Substitutions in a minibinder against a barstar domain protein

The target is a barstar (barnase inhibitor) domain-containing protein from Actinomycetes, or possibly one domain of it.

Target sequence: MEYRQLFADVRRRPGSYGLSGSFREAVAFINGCDAGNSWGLLVGFREWLALKANTEANLAWPFLVLEIAHVTAGDSEAGLALSSADEVKALEVLFEELDSFLTARNGAHGATVVIAKYLQRRG

Starting binder sequence: SREKEIELLAKYVKKALEAKNLEEAEKVLEEAWKSGMSSTLLYPVKIAVQLVKQGKSPEEVRKEGLDFLRELAKHIKTYKEALKRVQ

Folding the sequences together gives this model.
């Protein structure tokens, strides 16, 4: 499956996938795609986001997206529930960074480059 | 210490590449994680588990898992030293 095309379509037409356009639902959809891809789709993505945010890869990737978007999750671990304005910002960052990551990763080889860049920056 | 980190990484990578089934591979990853190693550093172990989940043969798991480690070793000293011990 061509995931860059899928995610572009999900961004444009969330209702076609049963999504309401919320950040929380987009996160769940993408995690579902990762699970269906034997957890290989997002290898290196947390490190990619950590590099962009100039921070540690010690948070789950959705929270690193929120850091890049300069958005604060309203609640504790219960949700990624955001205001309408924050939803727009977070979704923009999510889909743009995911597309850039998948473009730059170019399969498994690109994942090792991202992981190595992250580790080199830290030490 | 760095030497201990290299030794443990090599140990767990080797165990994961030699795992007989998914249950054994996942147990190796759990043990590696409990040893206090960073989740990013453990990617070679995670990749081995992923390859087993995909139904790859033991020969494919070893080959593809080592190829992944070799790519990391081109850039990162800890992986380079671990690779010497695994091969």
């Amino acid at each position: 499956m061509e995931y860059r095309q899928l995610f572009a379509d999900v961004r444009r037409r969330p209702g076609s996938y049963g999504l309401s356009g919320s950040f929380r639902e987009a996160v769940a959809f993408i995690n579902g795609c990762d699970a269906g891809n034997s957890w290989g789709l997002l290898v290196g993505f947390r490190e990619w986001l950590a590099l962009k945010a100039n921070t540690e890869a010690n948070l789950a990737w959705p929270f690193l997206v929120l850091e890049i978007a300069h958005v604060t999750a309203g609640d504790s671990e219960a949700g990624l529930a955001l205001s309408s304005a924050d939803e727009v910002k977070a979704l923009e960052v999510l889909f743009e960074e995911l597309d850039s990551f998948l473009t730059a990763r170019n399969g498994a080889h690109g994942a090792t480059v991202v992981i190595a860049k992250y580790l080199q920056r830290r030490g | 210490s760095r030497e201990k980190e290299i030794e443990l990484l090599a140990k767990y990578v080797k165990k994961a590449l030699e795992a007989k089934n998914l249950e054994e591979a996942e147990k190796v990853l759990e043990e590696a994680w409990k040893s206090g190693m960073s989740s990013t550093l453990l990617y070679p172990v995670k990749i081995a588990v992923q390859l087993v989940k995909q139904g790859k043969s033991p020969e494919e798991v070893r080959k593809e898992g080592l190829d992944f480690l070799r790519e990391l070793a081109k850039h990162i000293k800890t992986y380079k030293e671990a690779l010497k011990r695994v091969q």

All structures and effects on binding described here come from computation, and none has been measured in an experiment.

1. What does W33->Q + E71->D do to the starting binder? Predicted affinity increases, and this variant becomes the incumbent, the best design so far and the base for the next step. On binder helix 4, E71 rests against target H109 and T112. The shorter D71 keeps both contacts and adds a hydrogen bond to H109. Position 33, on helix 2, makes no lasting target contact either way, so the aspartate is the likelier contributor, though it is not tested alone.

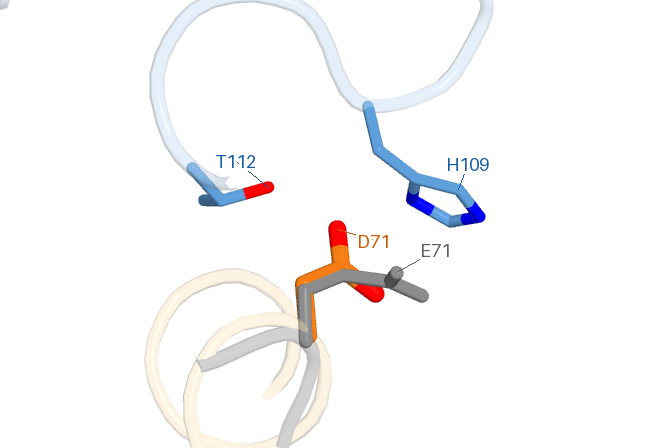
E71->D, with the old side chain in gray, the new one in orange, and target H109 and T112 in blue. Here and below, any dashes link polar atoms that lie close in one sampled model; the text goes by what most predictions agree on, which may be fewer bonds.

2. How does the incumbent respond to F68->Y + L72->S on helix 4? The pair is predicted to destabilize the complex greatly and is set aside. Binder F68 lies against target T112, and L72 against T112 and I115. The variant cannot be placed reliably on the target, so its contacts are unknown. Both substitutions add a hydroxyl to a nonpolar patch, and serine also removes bulk, which may spoil the fit.

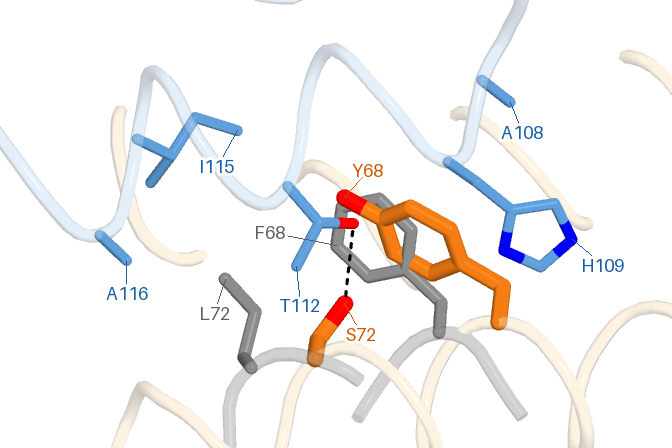
F68->Y + L72->S near target A108, H109, T112, I115 and A116.

3. What follows from I47->K + I76->Q? Predicted affinity decreases sharply, and the incumbent stays. On binder helix 3, I47 grazes target V43, whereas K47 finds no steady partner. In the binder loop, Q76 retains the isoleucine's contacts with target A116 and L119 but loses Q120. A charge beside the nonpolar V43 could be costly, but the two effects cannot be separated.

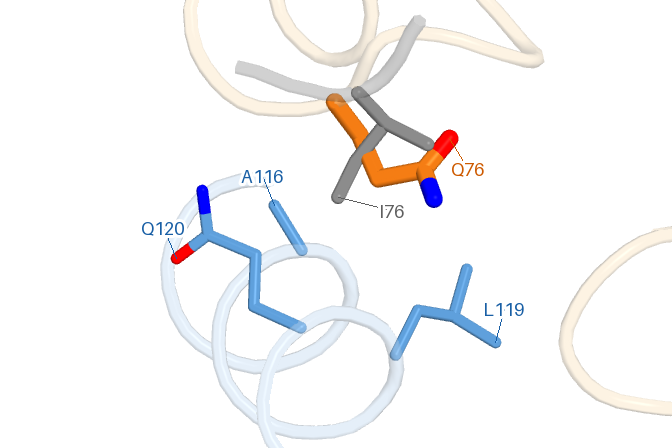
I76->Q beside target A116, L119 and Q120.

4. What happens with D71->L alone? A large decrease in predicted affinity keeps aspartate in place. Binder D71 touches target H109 and T112 and forms a hydrogen bond with the histidine. The leucine variant has no dependable modelled arrangement, but its side chain can supply neither that bond nor a negative charge, which suggests that this spot prefers a polar or acidic group.

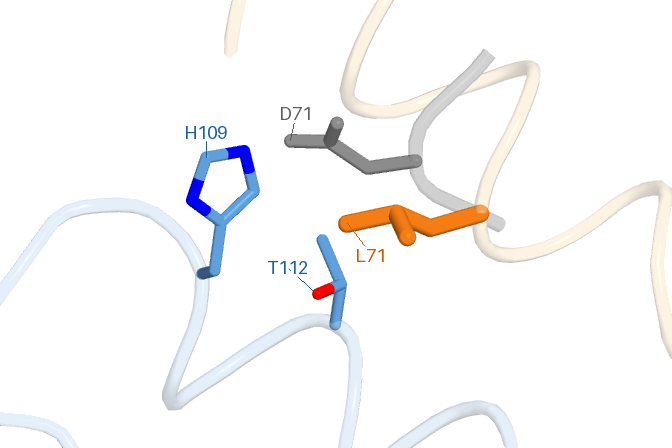
D71->L beside target H109 and T112.

5. How does Y43->Q + I47->M on helix 3 fare? It is predicted to destabilize the complex severely and is not retained. Binder Y43 sits against target V43, E47 and I115, with hydrogen bonds to E47 and the G44 backbone, while binder I47 brushes V43. The variant's placement is too uncertain to show what replaces these interactions, and neither substitution can be singled out.

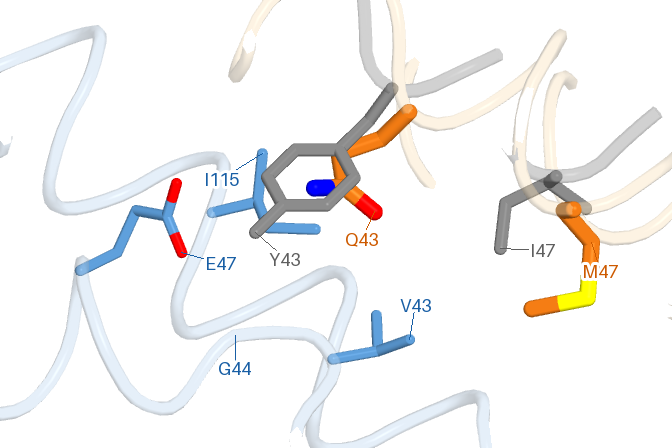
Y43->Q + I47->M near target V43, G44, E47 and I115.

6. And Y43->N by itself? Predicted affinity increases, making this the new incumbent. Binder N43 still hydrogen-bonds to target E47 and touches V43 and I115, though the bond to G44 is gone. The binder also shifts: on helix 2, its E26 gains a hydrogen bond to target S38 and its L29 meets target W39, while its H75 gives up contact with target A116 and a backbone hydrogen bond with Q120. The compact amide plausibly preserves the link to E47 while letting helix 2 settle against the target loop.

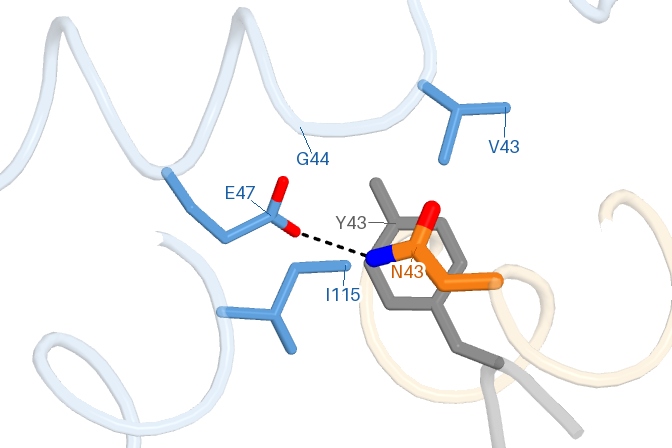
Y43->N among target V43, G44, E47 and I115.

7. What is the effect of Y79->G on helix 5? The complex is predicted to be much less stable, so tyrosine stays. Binder Y79 leans on target L119, and glycine keeps no lasting contact. Farther away, binder I47 parts from target V43 and A108. Losing the ring's cover over a hydrophobic leucine is a likely cause, and glycine may also loosen the helix.

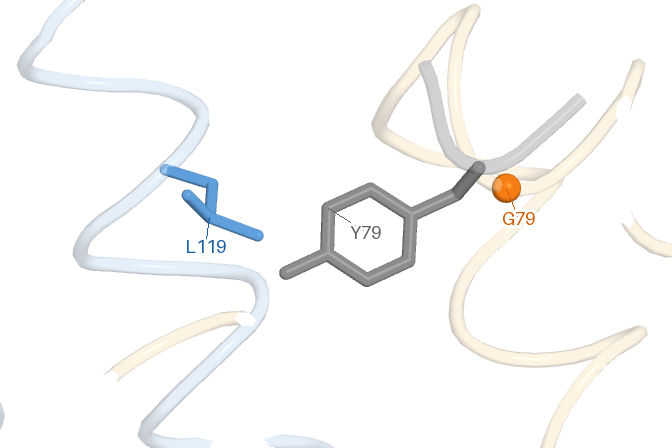
Y79->G next to target L119.

8. Where does L51->N + F68->T leave the design? Predicted affinity is essentially unchanged, and the incumbent is kept. Binder L51 on helix 3 meets target H109, and binder F68 meets target T112, but their replacements only skim those partners. Binder T40 also loses contacts, while L72 reaches target L119. The large hydrophobic side chains at 51 and 68 thus appear dispensable here, perhaps because packing elsewhere compensates.

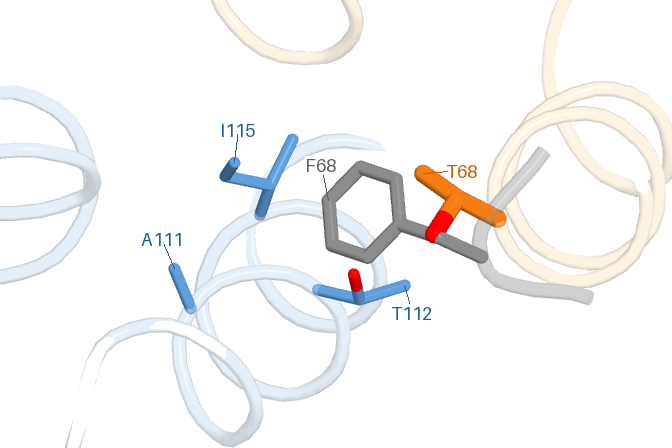
F68->T near target A111, T112 and I115.

9. What comes of T40->L + L72->M? Predicted affinity decreases steeply, and both are discarded. On binder helix 3, T40 hydrogen-bonds to target E47 and nestles against Y118 and L119, whereas L40 only grazes R46 and E47. Binder M72 keeps the leucine's contacts with target I115 and A116 and adds L119. The loss of threonine's hydroxyl and close fit is the more visible explanation, although methionine may share the blame.

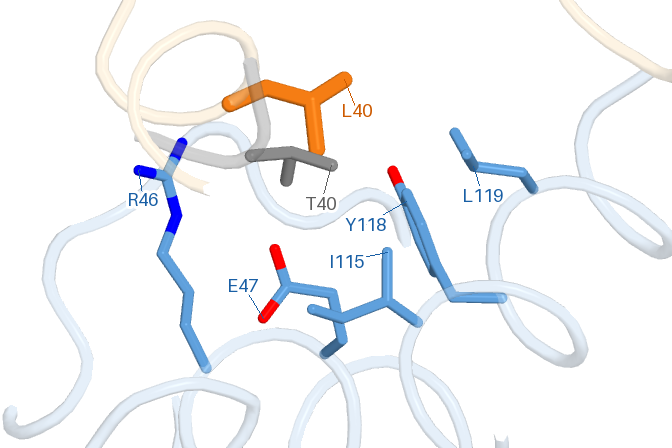
T40->L with target R46, E47, I115, Y118 and L119.

10. How do the shorter side chains of E26->D + I76->V perform? They are predicted to destabilize the complex strongly, leaving the incumbent as it is. Binder E26 hydrogen-bonds to target S38, but D26 holds no steady contact. Binder V76 still touches target L119 and adds A116. Since aspartate keeps the charge, insufficient reach at 26 is a reasonable guess, though the pair does not isolate it.

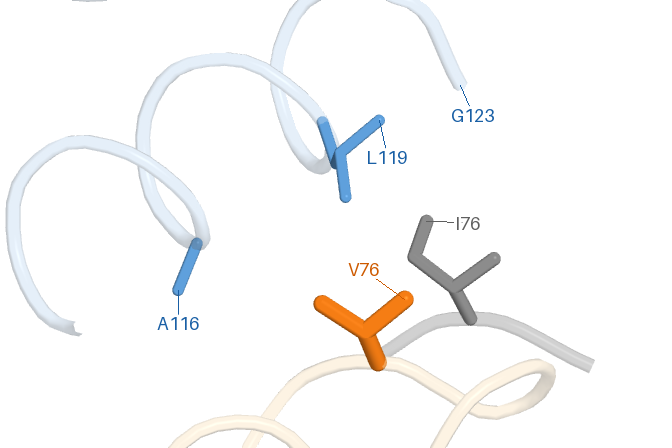
I76->V near target A116, L119 and G123.

11. What about K46->L + E64->F? Predicted affinity decreases markedly, and neither is carried forward. On binder helix 3, L46 lies against target W39 and V43 just as the lysine does. On helix 4, F64 loses the glutamate's faint contact with target H109. These local changes explain little, although binder T40 also loses its hydrogen bond to target E47, hinting at a wider disturbance.

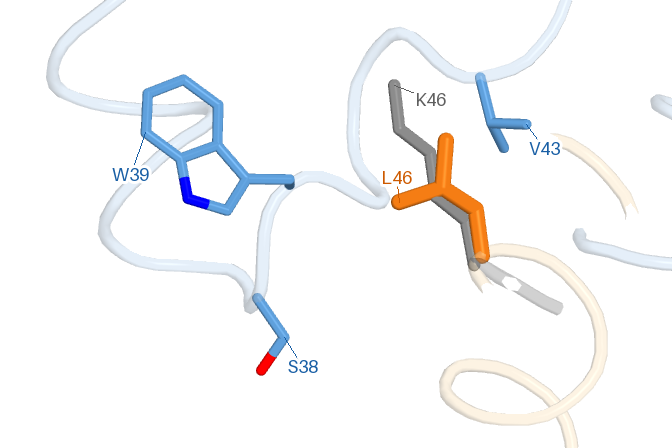
K46->L beside target S38, W39 and V43.

12. What does L22->G + E26->D do on helix 2? It is predicted to destabilize the complex, so the incumbent stands. Binder L22 lightly touches target S38 and E26 hydrogen-bonds to it, while neither G22 nor D26 stays in contact with the target. This again fits a need for glutamate's length, though glycine could also weaken the helix.

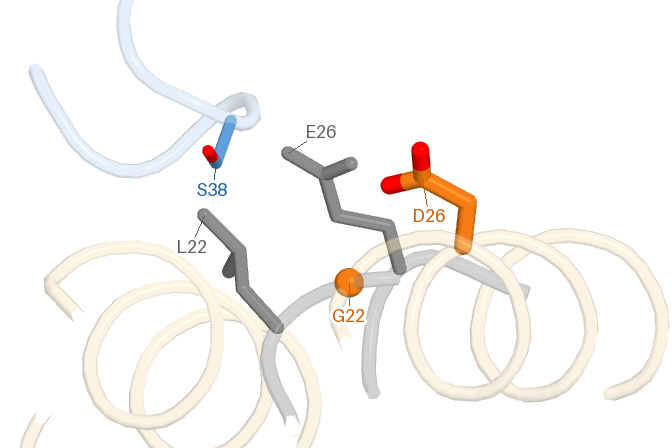
L22->G + E26->D near target S38.

13. How does L51->F + H75->F compare with the incumbent? Its predicted affinity is far lower, and it is dropped. Binder L51 adjoins target H109, and binder H75 on helix 4 hydrogen-bonds to target Q120. No trustworthy bound arrangement emerges for the variant. Phenylalanine lacks histidine's hydrogen-bonding nitrogens and is bulkier than leucine, so lost polarity at 75 and crowding at 51 are both possible.

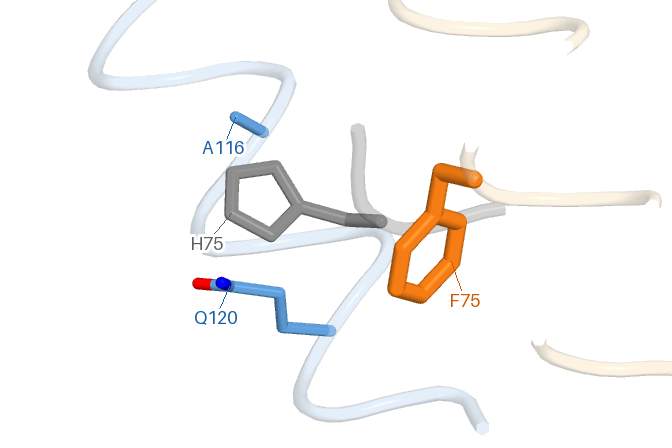
H75->F near target A116 and Q120, with the variant superimposed on the earlier design's pose.

14. What results from S39->W + Q50->R on helix 3? Predicted affinity decreases, and the incumbent remains. Binder S39 just reaches target R46, while the tryptophan spreads across R46, N58, L59 and A60. Binder Q50 hydrogen-bonds to the backbone of target N37. Arginine bonds to the backbone of target G40 instead and comes close to target R105. Repulsion between these positive charges may outweigh the added packing, though the tryptophan could itself be unhelpful.

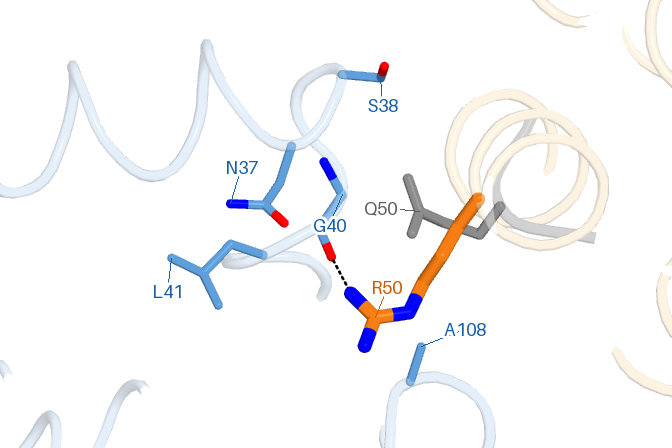
Q50->R among target N37, S38, G40, L41 and A108.

15. What does K46->L + Y79->L bring? The pair is predicted to destabilize the complex substantially and is rejected. Binder K46 lies along target W39 and V43, and binder Y79 covers target L119. The variant's position is too uncertain for new contacts to be read. Each site has already figured in a large predicted loss, so leucine may be a poor replacement at either.

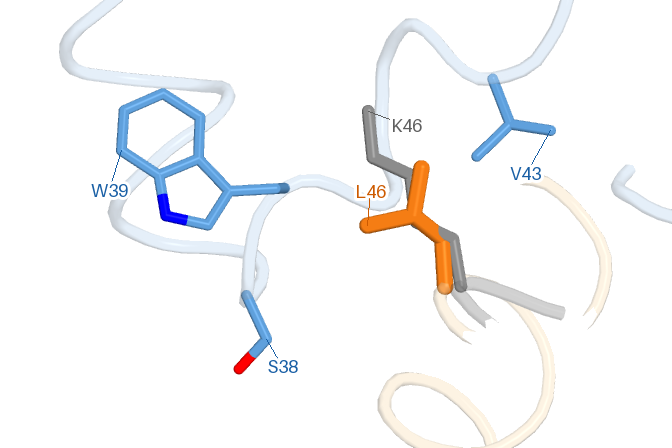
K46->L with target S38, W39 and V43.

16. How does K53->R + I76->S turn out? It is predicted to stabilize the complex and becomes the incumbent. On binder helix 3, K53 simply rests against target N37. R53 keeps that contact and adds hydrogen bonds to target S38 and the G36 backbone. Binder S76 has a fainter contact with target L119 than isoleucine does, and binder H75 loses its hydrogen bond to target Q120, but helix 4 gains packing against target I115, A116 and L119. Arginine's branched array of hydrogen-bond donors seems suited to the loop's oxygen atoms, though the smaller serine may also help by letting helix 4 settle.

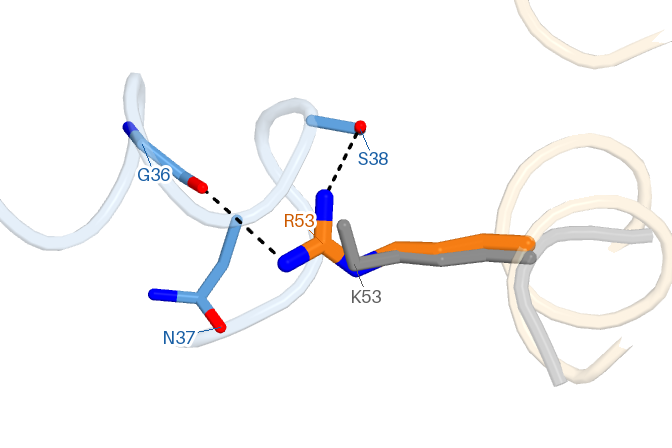
K53->R beside target G36, N37 and S38.

The best design overall carries W33->Q + Y43->N + K53->R + E71->D + I76->S. Its predicted affinity is far higher than that of the starting binder, and its interface is modelled with confidence.

Final binder sequence: SREKEIELLAKYVKKALEAKNLEEAEKVLEEAQKSGMSSTLLNPVKIAVQLVRQGKSPEEVRKEGLDFLRDLAKHSKTYKEALKRVQ

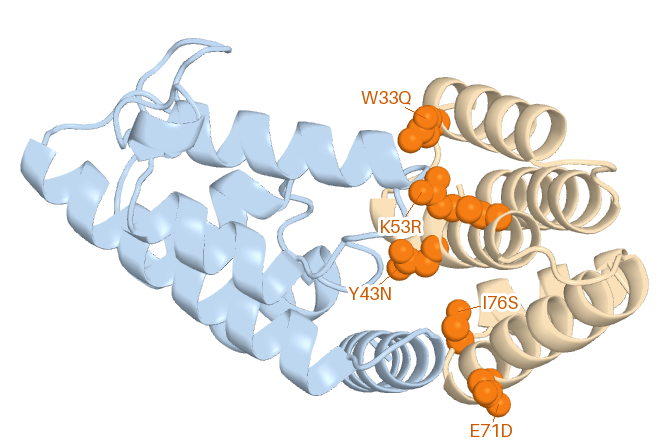
The whole final complex, with the target in pale blue, the binder in pale orange and the side chains that differ from the start as orange spheres.

What does this target want from a binder? Along the target loop around S38, the predictions favor long polar side chains: binder E26, Q50 and R53 supply hydrogen bonds, while binder L29, K46 and I47 between them cover target W39 and V43. Next to that loop they favor compact polar residues, with binder S39 bonding to target R46 and binder N43 to target E47. Asparagine at 43 is the only predicted gain shown by a single substitution.

Along the target helix from T112 to Q120, the predictions favor nonpolar or ring-shaped side chains at binder L72, H75 and Y79, with aspartate at 71 near target H109 and T112. Binder F68 also packs here, but positions 51, 68 and 76 accept smaller polar residues in some combinations.

The predictions argue most directly against leucine at binder position 71 and glycine at 79. With less certainty, because the substitutions come in pairs, they also disfavor shortening binder E26, putting leucine at 40 or 46, placing a positive charge at 47 or 50, and replacing L72 or H75.